Substitutions in a minibinder against the polycystin-1 PKD domain

Target, a PKD domain of human polycystin-1: LRATPSPEARVLQGVLVRYSPVVEAGSDMVFRWTINDKQSLTFQNVVFNVIYQSAAVFKLSLTASNHVSNVTVNYNVTVERMNRMQ

Starting minibinder: LKLNVKKGETVLISLIDYEKGEVDKFARLLKVIESEKREFAVFLVTDPNPRHAIIAIDELKIIKN

Modelled complex:
């Protein structure tokens, strides 16, 4: 289980990121996305769309589950400010 | 700083779009999260497509007129 594009890759302020899960095996998976929170308030969609507005570090979690498995992966997202003219 | 927006409330906010610059969008507050002693609001923005905007409360611009 992993997220794509990689959440630990360069993340730019103001750029929409569409996170998708990659699952090697299994079917009928339910996906849950969370940011810095134990409680998921995200949509139960396969894709998690984010536009970061502030330079900071966030913890992004992806959980995939079905009747037989439950797997969570965690990422540190570092958002870079890109409003500079230099 | 205090956020004067209730959970589930829709307000007009200023967003930064890397290609378009500063744009005003209606956004619904979903929750407040914390990282490294800073608080961040998580908004749902649906126009033109659904996405989550994550903004430090001290950088949030709510549009009033």
């Amino acid at each position: 289980l992993r997220a794509t594009p990689s959440p630990e890759a360069r993340v730019l302020q103001g750029v929409l990121v569409r996170y998708s899960p990659v699952v090697e095996a299994g079917s009928d998976m339910v996906f849950r996305w969370t940011i810095n929170d134990k409680q998921s308030l995200t949509f139960q969609n396969v894709v998690f769309n984010v536009i970061y507005q502030s330079a900071a570090v966030f913890k992004l979690s992806l959980t995939a589950s079905n009747h037989v498995s439950n797997v969570t992966v965690n990422y540190n997202v570092t958002v870079e400010r890109m409003n500079r003219m230099q | 700083l205090k956020l004067n927006v209730k959970k589930g409330e829709t307000v007009l906010i200023s967003l930064i779009d890397y290609e378009k610059g500063e744009v005003d969008k209606f956004a619904r507050l979903l929750k407040v999260i914390e990282s490294e002693k800073r608080e961040f609001a998580v908004f749902l923005v649906t126009d033109p497509n659904p996405r989550h905007a994550i903004i430090a409360i001290d950088e949030l611009k709510i549009i009033k007129n």

All structures and effects on binding were computed, and none was tested by experiment.

1. Asp24Asn + Asn49Phe + Arg51Tyr ranked about level with the starting design, which remained the parent sequence. In a binder loop, Phe49 settled against target Leu16, which asparagine had only grazed. Binder Tyr51 kept the arginine's contacts with target Asn49 and Ile51 but left Leu16, so one contact may simply have replaced another. Position 24 stayed off the interface.

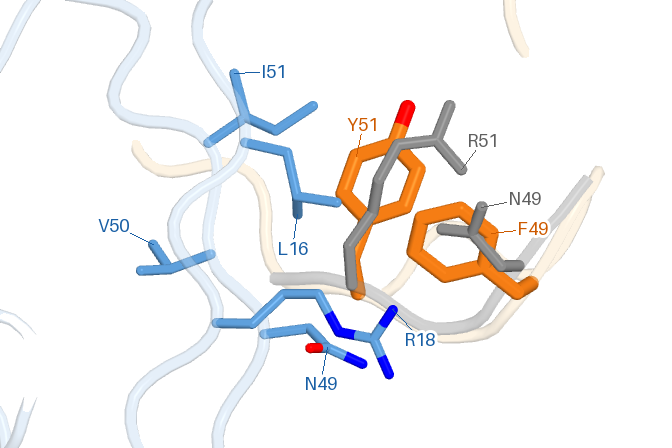
Arg51Tyr and Asn49Phe near target Leu16, Asn49 and Ile51, with old side chains in gray, new ones in orange and target residues in blue. In every panel, a dashed line is a polar contact in that particular model; the discussion ignores those that don't recur across predictions.

2. Arg38Leu + Ala53Gln + Ala56Asn had lower predicted affinity than the parent sequence. On binder strand 4, Gln53 gained packing against target Ile51 and a hydrogen bond to target Gln53, while Asn56 kept the backbone bond to target Ser54. On strand 3, leucine could not replace Arg38's hydrogen bond to the backbone of target Ala55, a loss that may have outweighed the gains.

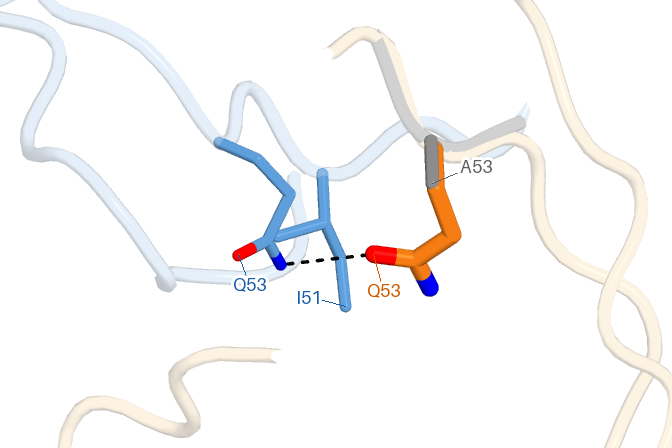
Ala53Gln beside target Ile51 and Gln53.

3. His52Asp was predicted to bind more weakly. This strand 4 residue kept its backbone pairing with target Asn49 and Ile51 and still touched target Phe43, but lost target Phe48 and an additional hydrogen bond to the Asn49 backbone. A carboxylate is costly to strip of water and probably suited this aromatic patch poorly.

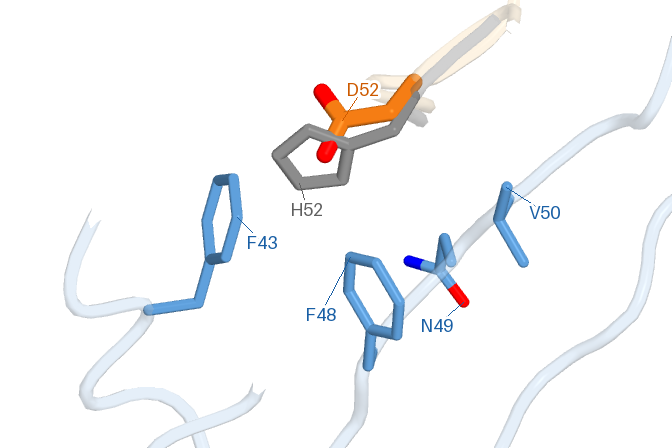
His52Asp beside target Phe43, Phe48 and Asn49.

4. Leu44Asn + His52Ala + Ala56His left predicted affinity essentially unchanged. Binder Ala52 kept the backbone pairing and traded both target phenylalanines for target Val50, while binder Leu30 picked up target Leu41 and Phe43. His56 preserved the binder's backbone bond to target Ser54, and position 44 made no lasting contact. This suggested that aspartate's charge had mattered more than the missing histidine ring, although the accompanying changes could have compensated here.

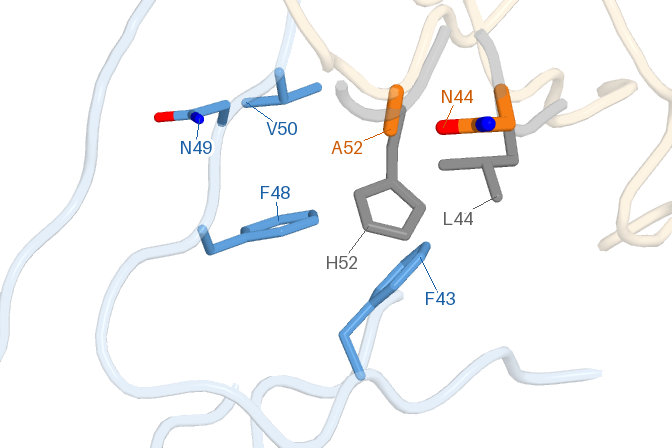
His52Ala and Leu44Asn, shown with target Phe43, Phe48 and Val50.

5. His52Asn + Ala53Ser + Ile54Tyr ranked far lower. The mutant could not be placed reliably on the target, leaving its contacts uncertain. In the parent sequence, Ile54 sat among target Ile35, Val50, Tyr52 and Phe58. A larger, hydroxyl-bearing tyrosine may not have fitted that hydrophobic cluster, though three adjacent residues changed together.

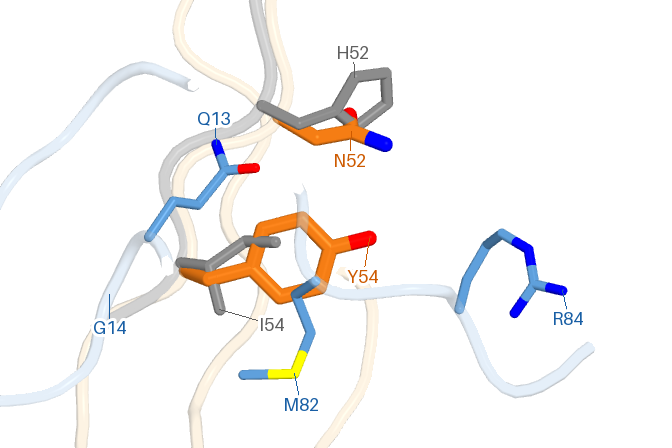
Ile54Tyr and His52Asn, with the parent binder overlaid on the mutant's pose and target Gln13, Gly14, Met82 and Arg84 drawn.

6. For Ile33Leu + Glu34Thr + Asn49Gln, the predicted effect was strongly negative. No trustworthy binding arrangement emerged. On strand 2 of the parent sequence, Ile33 had rested against target Ile35 and Phe58, and Glu34 had made a backbone hydrogen bond to target Asn36, whereas Asn49 had hardly engaged. Isoleucine's beta-branched shape may have mattered, but its role was not isolated.

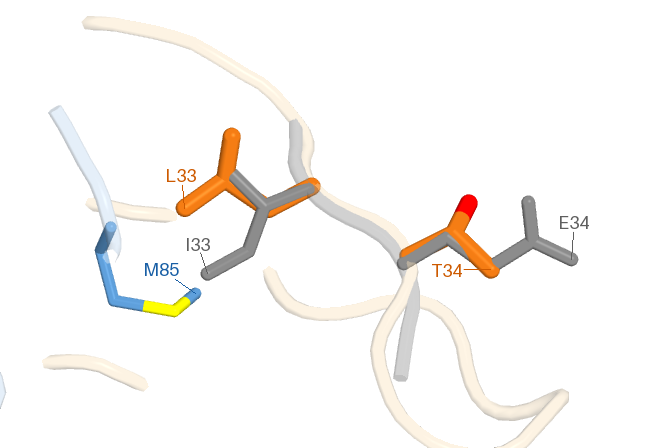
Ile33Leu and Glu34Thr, with the parent binder overlaid on the mutant's pose and target Met85 drawn.

7. Ile16Thr + Tyr18Glu + Ile54Leu slightly underperformed the parent sequence in silico. On binder strand 1, Thr16 lost the packing against target Gln13. Binder Leu54 lost target Val50 but kept the rest of its cluster, and Glu18 retained tyrosine's contacts with target Gly14, Val15 and Met82. Somewhat looser nonpolar packing was a plausible cause.

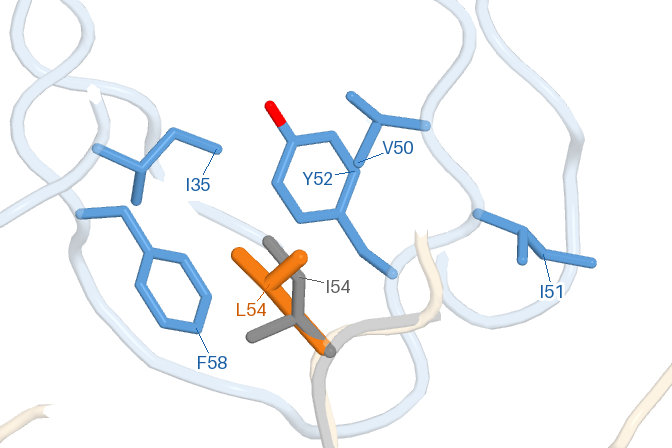
Ile54Leu among target Ile35, Val50, Tyr52 and Phe58.

8. Ile16Ser + Ile33Val + Arg51Leu ranked lower. Each side chain shrank and gave something up: Ser16 lost target Gln13, Val33 left target Ile35 and Phe58 for Asn36, and Leu51 lost target Ile51. Reduced coverage of hydrophobic surface probably contributed, although the cost could not be divided among the three.

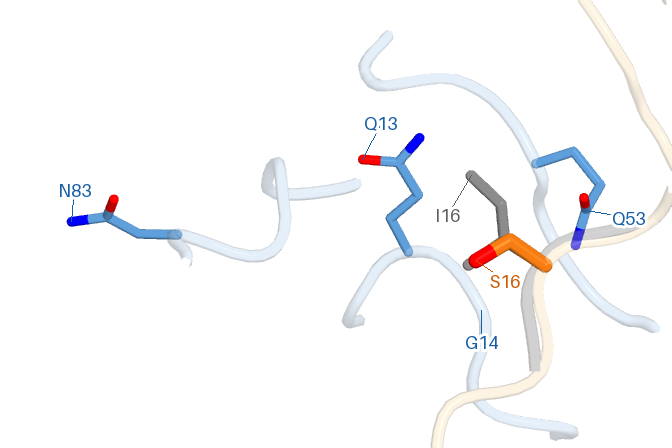
Ile16Ser near target Gln13, Gly14 and Gln53.

9. Leu1Gly + Ile16Leu + Arg51Tyr ranked slightly higher and became the parent sequence. Binder Leu16 kept target Gln13 and the backbone bond to target Gln53, and also reached target Met82, whose nonpolar side chain suits leucine. Binder Tyr51 covered target Leu16, Asn49 and Ile51 as arginine had, and position 1 lay off the interface. The added methionine contact may have explained the small gain.

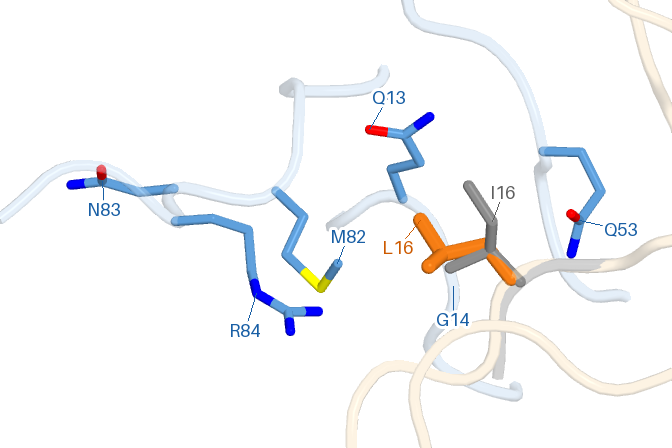
Ile16Leu near target Gln13, Gln53 and Met82.

10. With Lys25Arg + Asn49Phe + Ile62Val, predicted affinity was slightly higher, and all three substitutions were carried forward. Only Phe49 touched the target consistently, taking over target Leu16 from binder Tyr51. An aromatic ring suits a leucine surface better than an amide does, but the same substitution had appeared in the neutral first mutant, so any benefit seemed small or dependent on context.

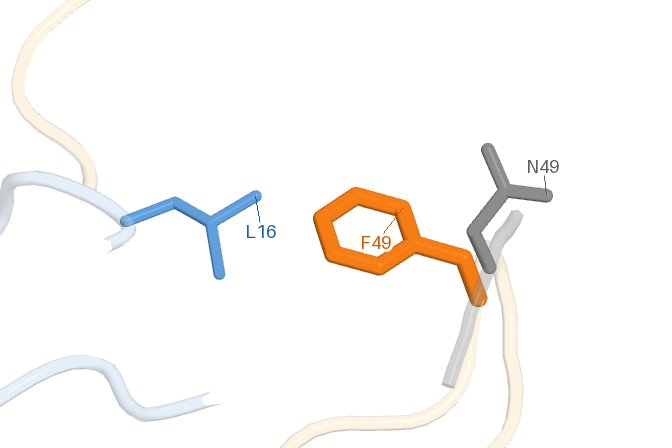
Asn49Phe beside target Leu16.

11. Arg38Val + Phe49Asn + Ala53Leu was predicted to bind far more weakly. Binder Leu53 gained packing against target Ile51 and Gln53, but Val38 lost the hydrogen bond to target Ala55 and Asn49 released target Leu16. Binder Tyr18 also lost its backbone pairing with target Gly14. As in the second mutant, removing Arg38 coincided with enlarging Ala53, so either could have been costly.

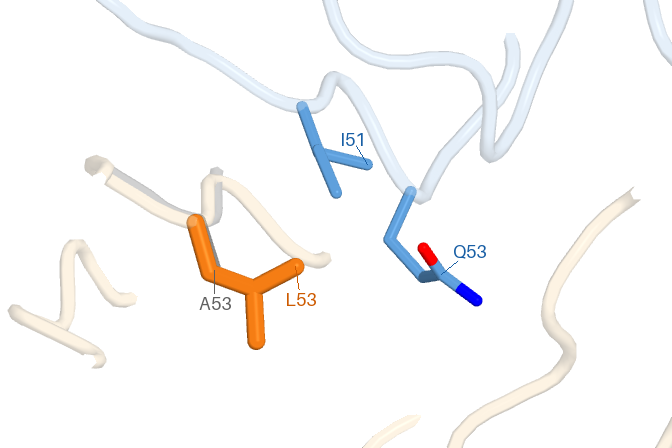
Ala53Leu beside target Ile51 and Gln53.

12. Leu15Ile + Tyr18Asp + Pro50Asn had a roughly neutral predicted effect and was not kept. Binder Ile15 still lay against target Gln53. In the binder's loops, Asp18 maintained the contacts with target Gly14, Val15 and Met82, and Asn50 the bond to target Asn49. Both loop positions hydrogen-bonded through their backbones, which may explain their tolerance.

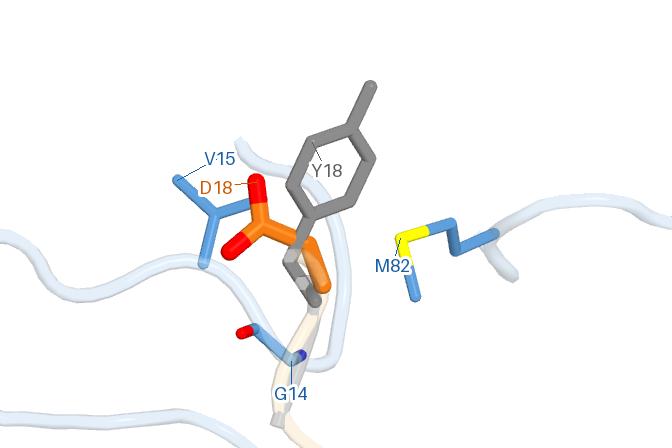
Tyr18Asp beside target Gly14, Val15 and Met82.

13. Leu16Ile + Tyr51Arg + Ile55Asp underperformed by a wide margin in silico, and its modeled complex was too uncertain to interpret. The first two substitutions restored starting residues that had supported an interface, so suspicion fell on Asp55. It placed a charge on strand 4 where isoleucine had leaned against target Gln53, but it was never tried alone.

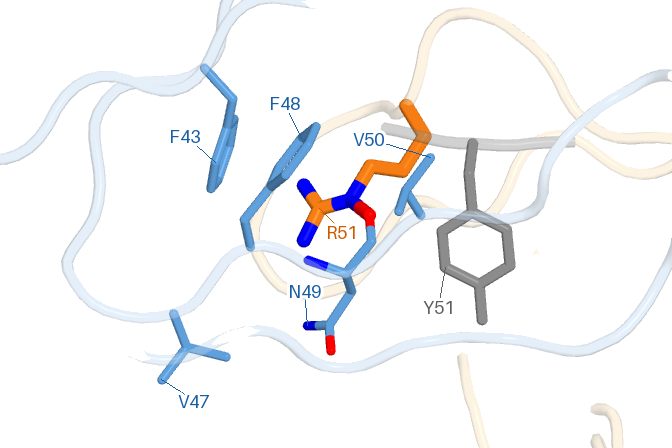
Tyr51Arg, with the parent binder overlaid on the mutant's pose and target Phe43, Phe48 and Asn49 drawn.

14. Lys31Gly was predicted to bind more tightly and became the parent sequence. The lysine on strand 2 had lain against target Leu41, which glycine only brushed. Elsewhere, binder Val32 gained a backbone hydrogen bond to target Lys38, Glu34 formed a salt bridge with that lysine, and binder Val42 met target Phe43, although binder Ser35 lost its bond to target Val57. Removing a long, positive side chain probably let strand 2 settle against the target's Lys38 loop.

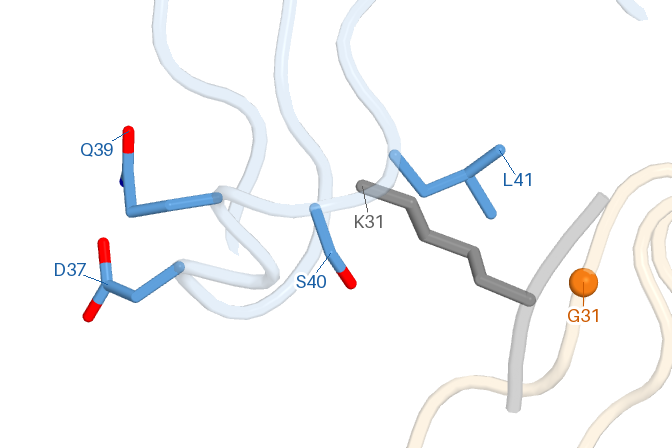
Lys31Gly near target Asp37, Gln39, Ser40 and Leu41.

15. Gly31Leu + Val32Phe + Ile54Thr ranked far lower. Binder Leu31 contacted target Gln39 and Leu41, but both the backbone bond from position 32 and the salt bridge to target Lys38 disappeared. The smaller, polar Thr54 kept its backbone pairing and target Phe58 while losing target Ile35, Val50 and Tyr52. Added bulk on strand 2 and an underfilled hydrophobic cluster could both have contributed.

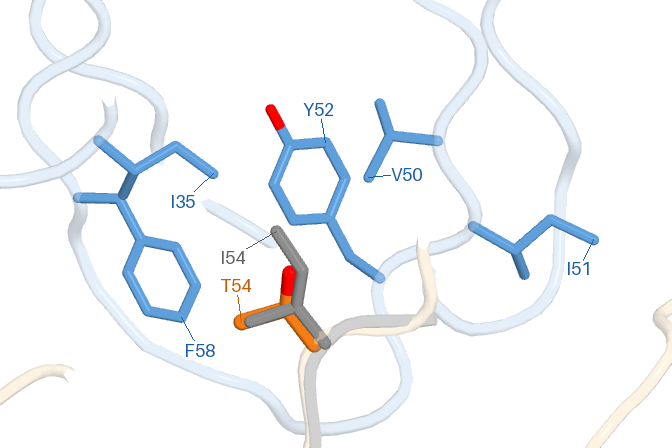
Ile54Thr among target Ile35, Val50, Tyr52 and Phe58.

The best design was the fourteenth mutant, which carried Leu1Gly + Ile16Leu + Lys25Arg + Lys31Gly + Asn49Phe + Arg51Tyr + Ile62Val. It ranked far higher than the start, and its interface was modeled with confidence.

Final minibinder: GKLNVKKGETVLISLLDYEKGEVDRFARLLGVIESEKREFAVFLVTDPFPYHAIIAIDELKVIKN

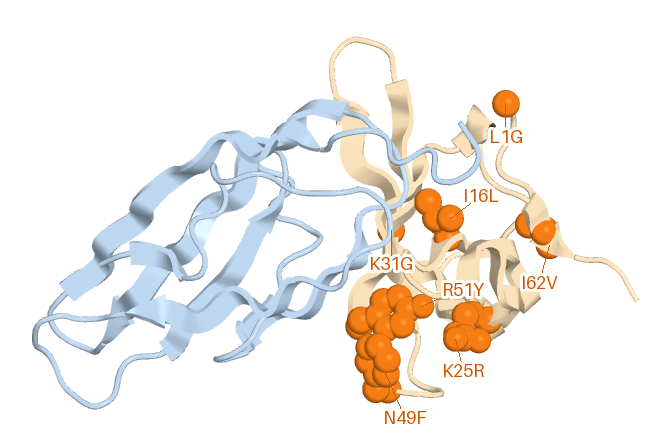
The final complex, with the target in pale blue, the binder in pale orange and side chains that differ from the start as orange spheres.

The predictions favored a binder that paired strand 4 with the target backbone, through His52 and Ile54 to target Asn49, Ile51 and Gln53. Beside that pairing, binder Ile54, Ile33 and Phe40 covered the hydrophobic surface around target Phe58. The clearest single gain came from glycine at position 31, with binder Val32 and an acidic residue at 34 engaging target Lys38. Leu16, Phe49 and Tyr51 in the binder had weaker support, having arrived alongside other substitutions, and loop positions 18 and 50 appeared permissive.

The predictions disfavored aspartate at binder position 52, next to the target's phenylalanines. On the less direct evidence of combined substitutions, they also argued against polar residues at 54, aspartate at 55, small polar residues at 16, replacing Ile33, adding bulk at 31 and 32, and removing Arg38 while enlarging Ala53.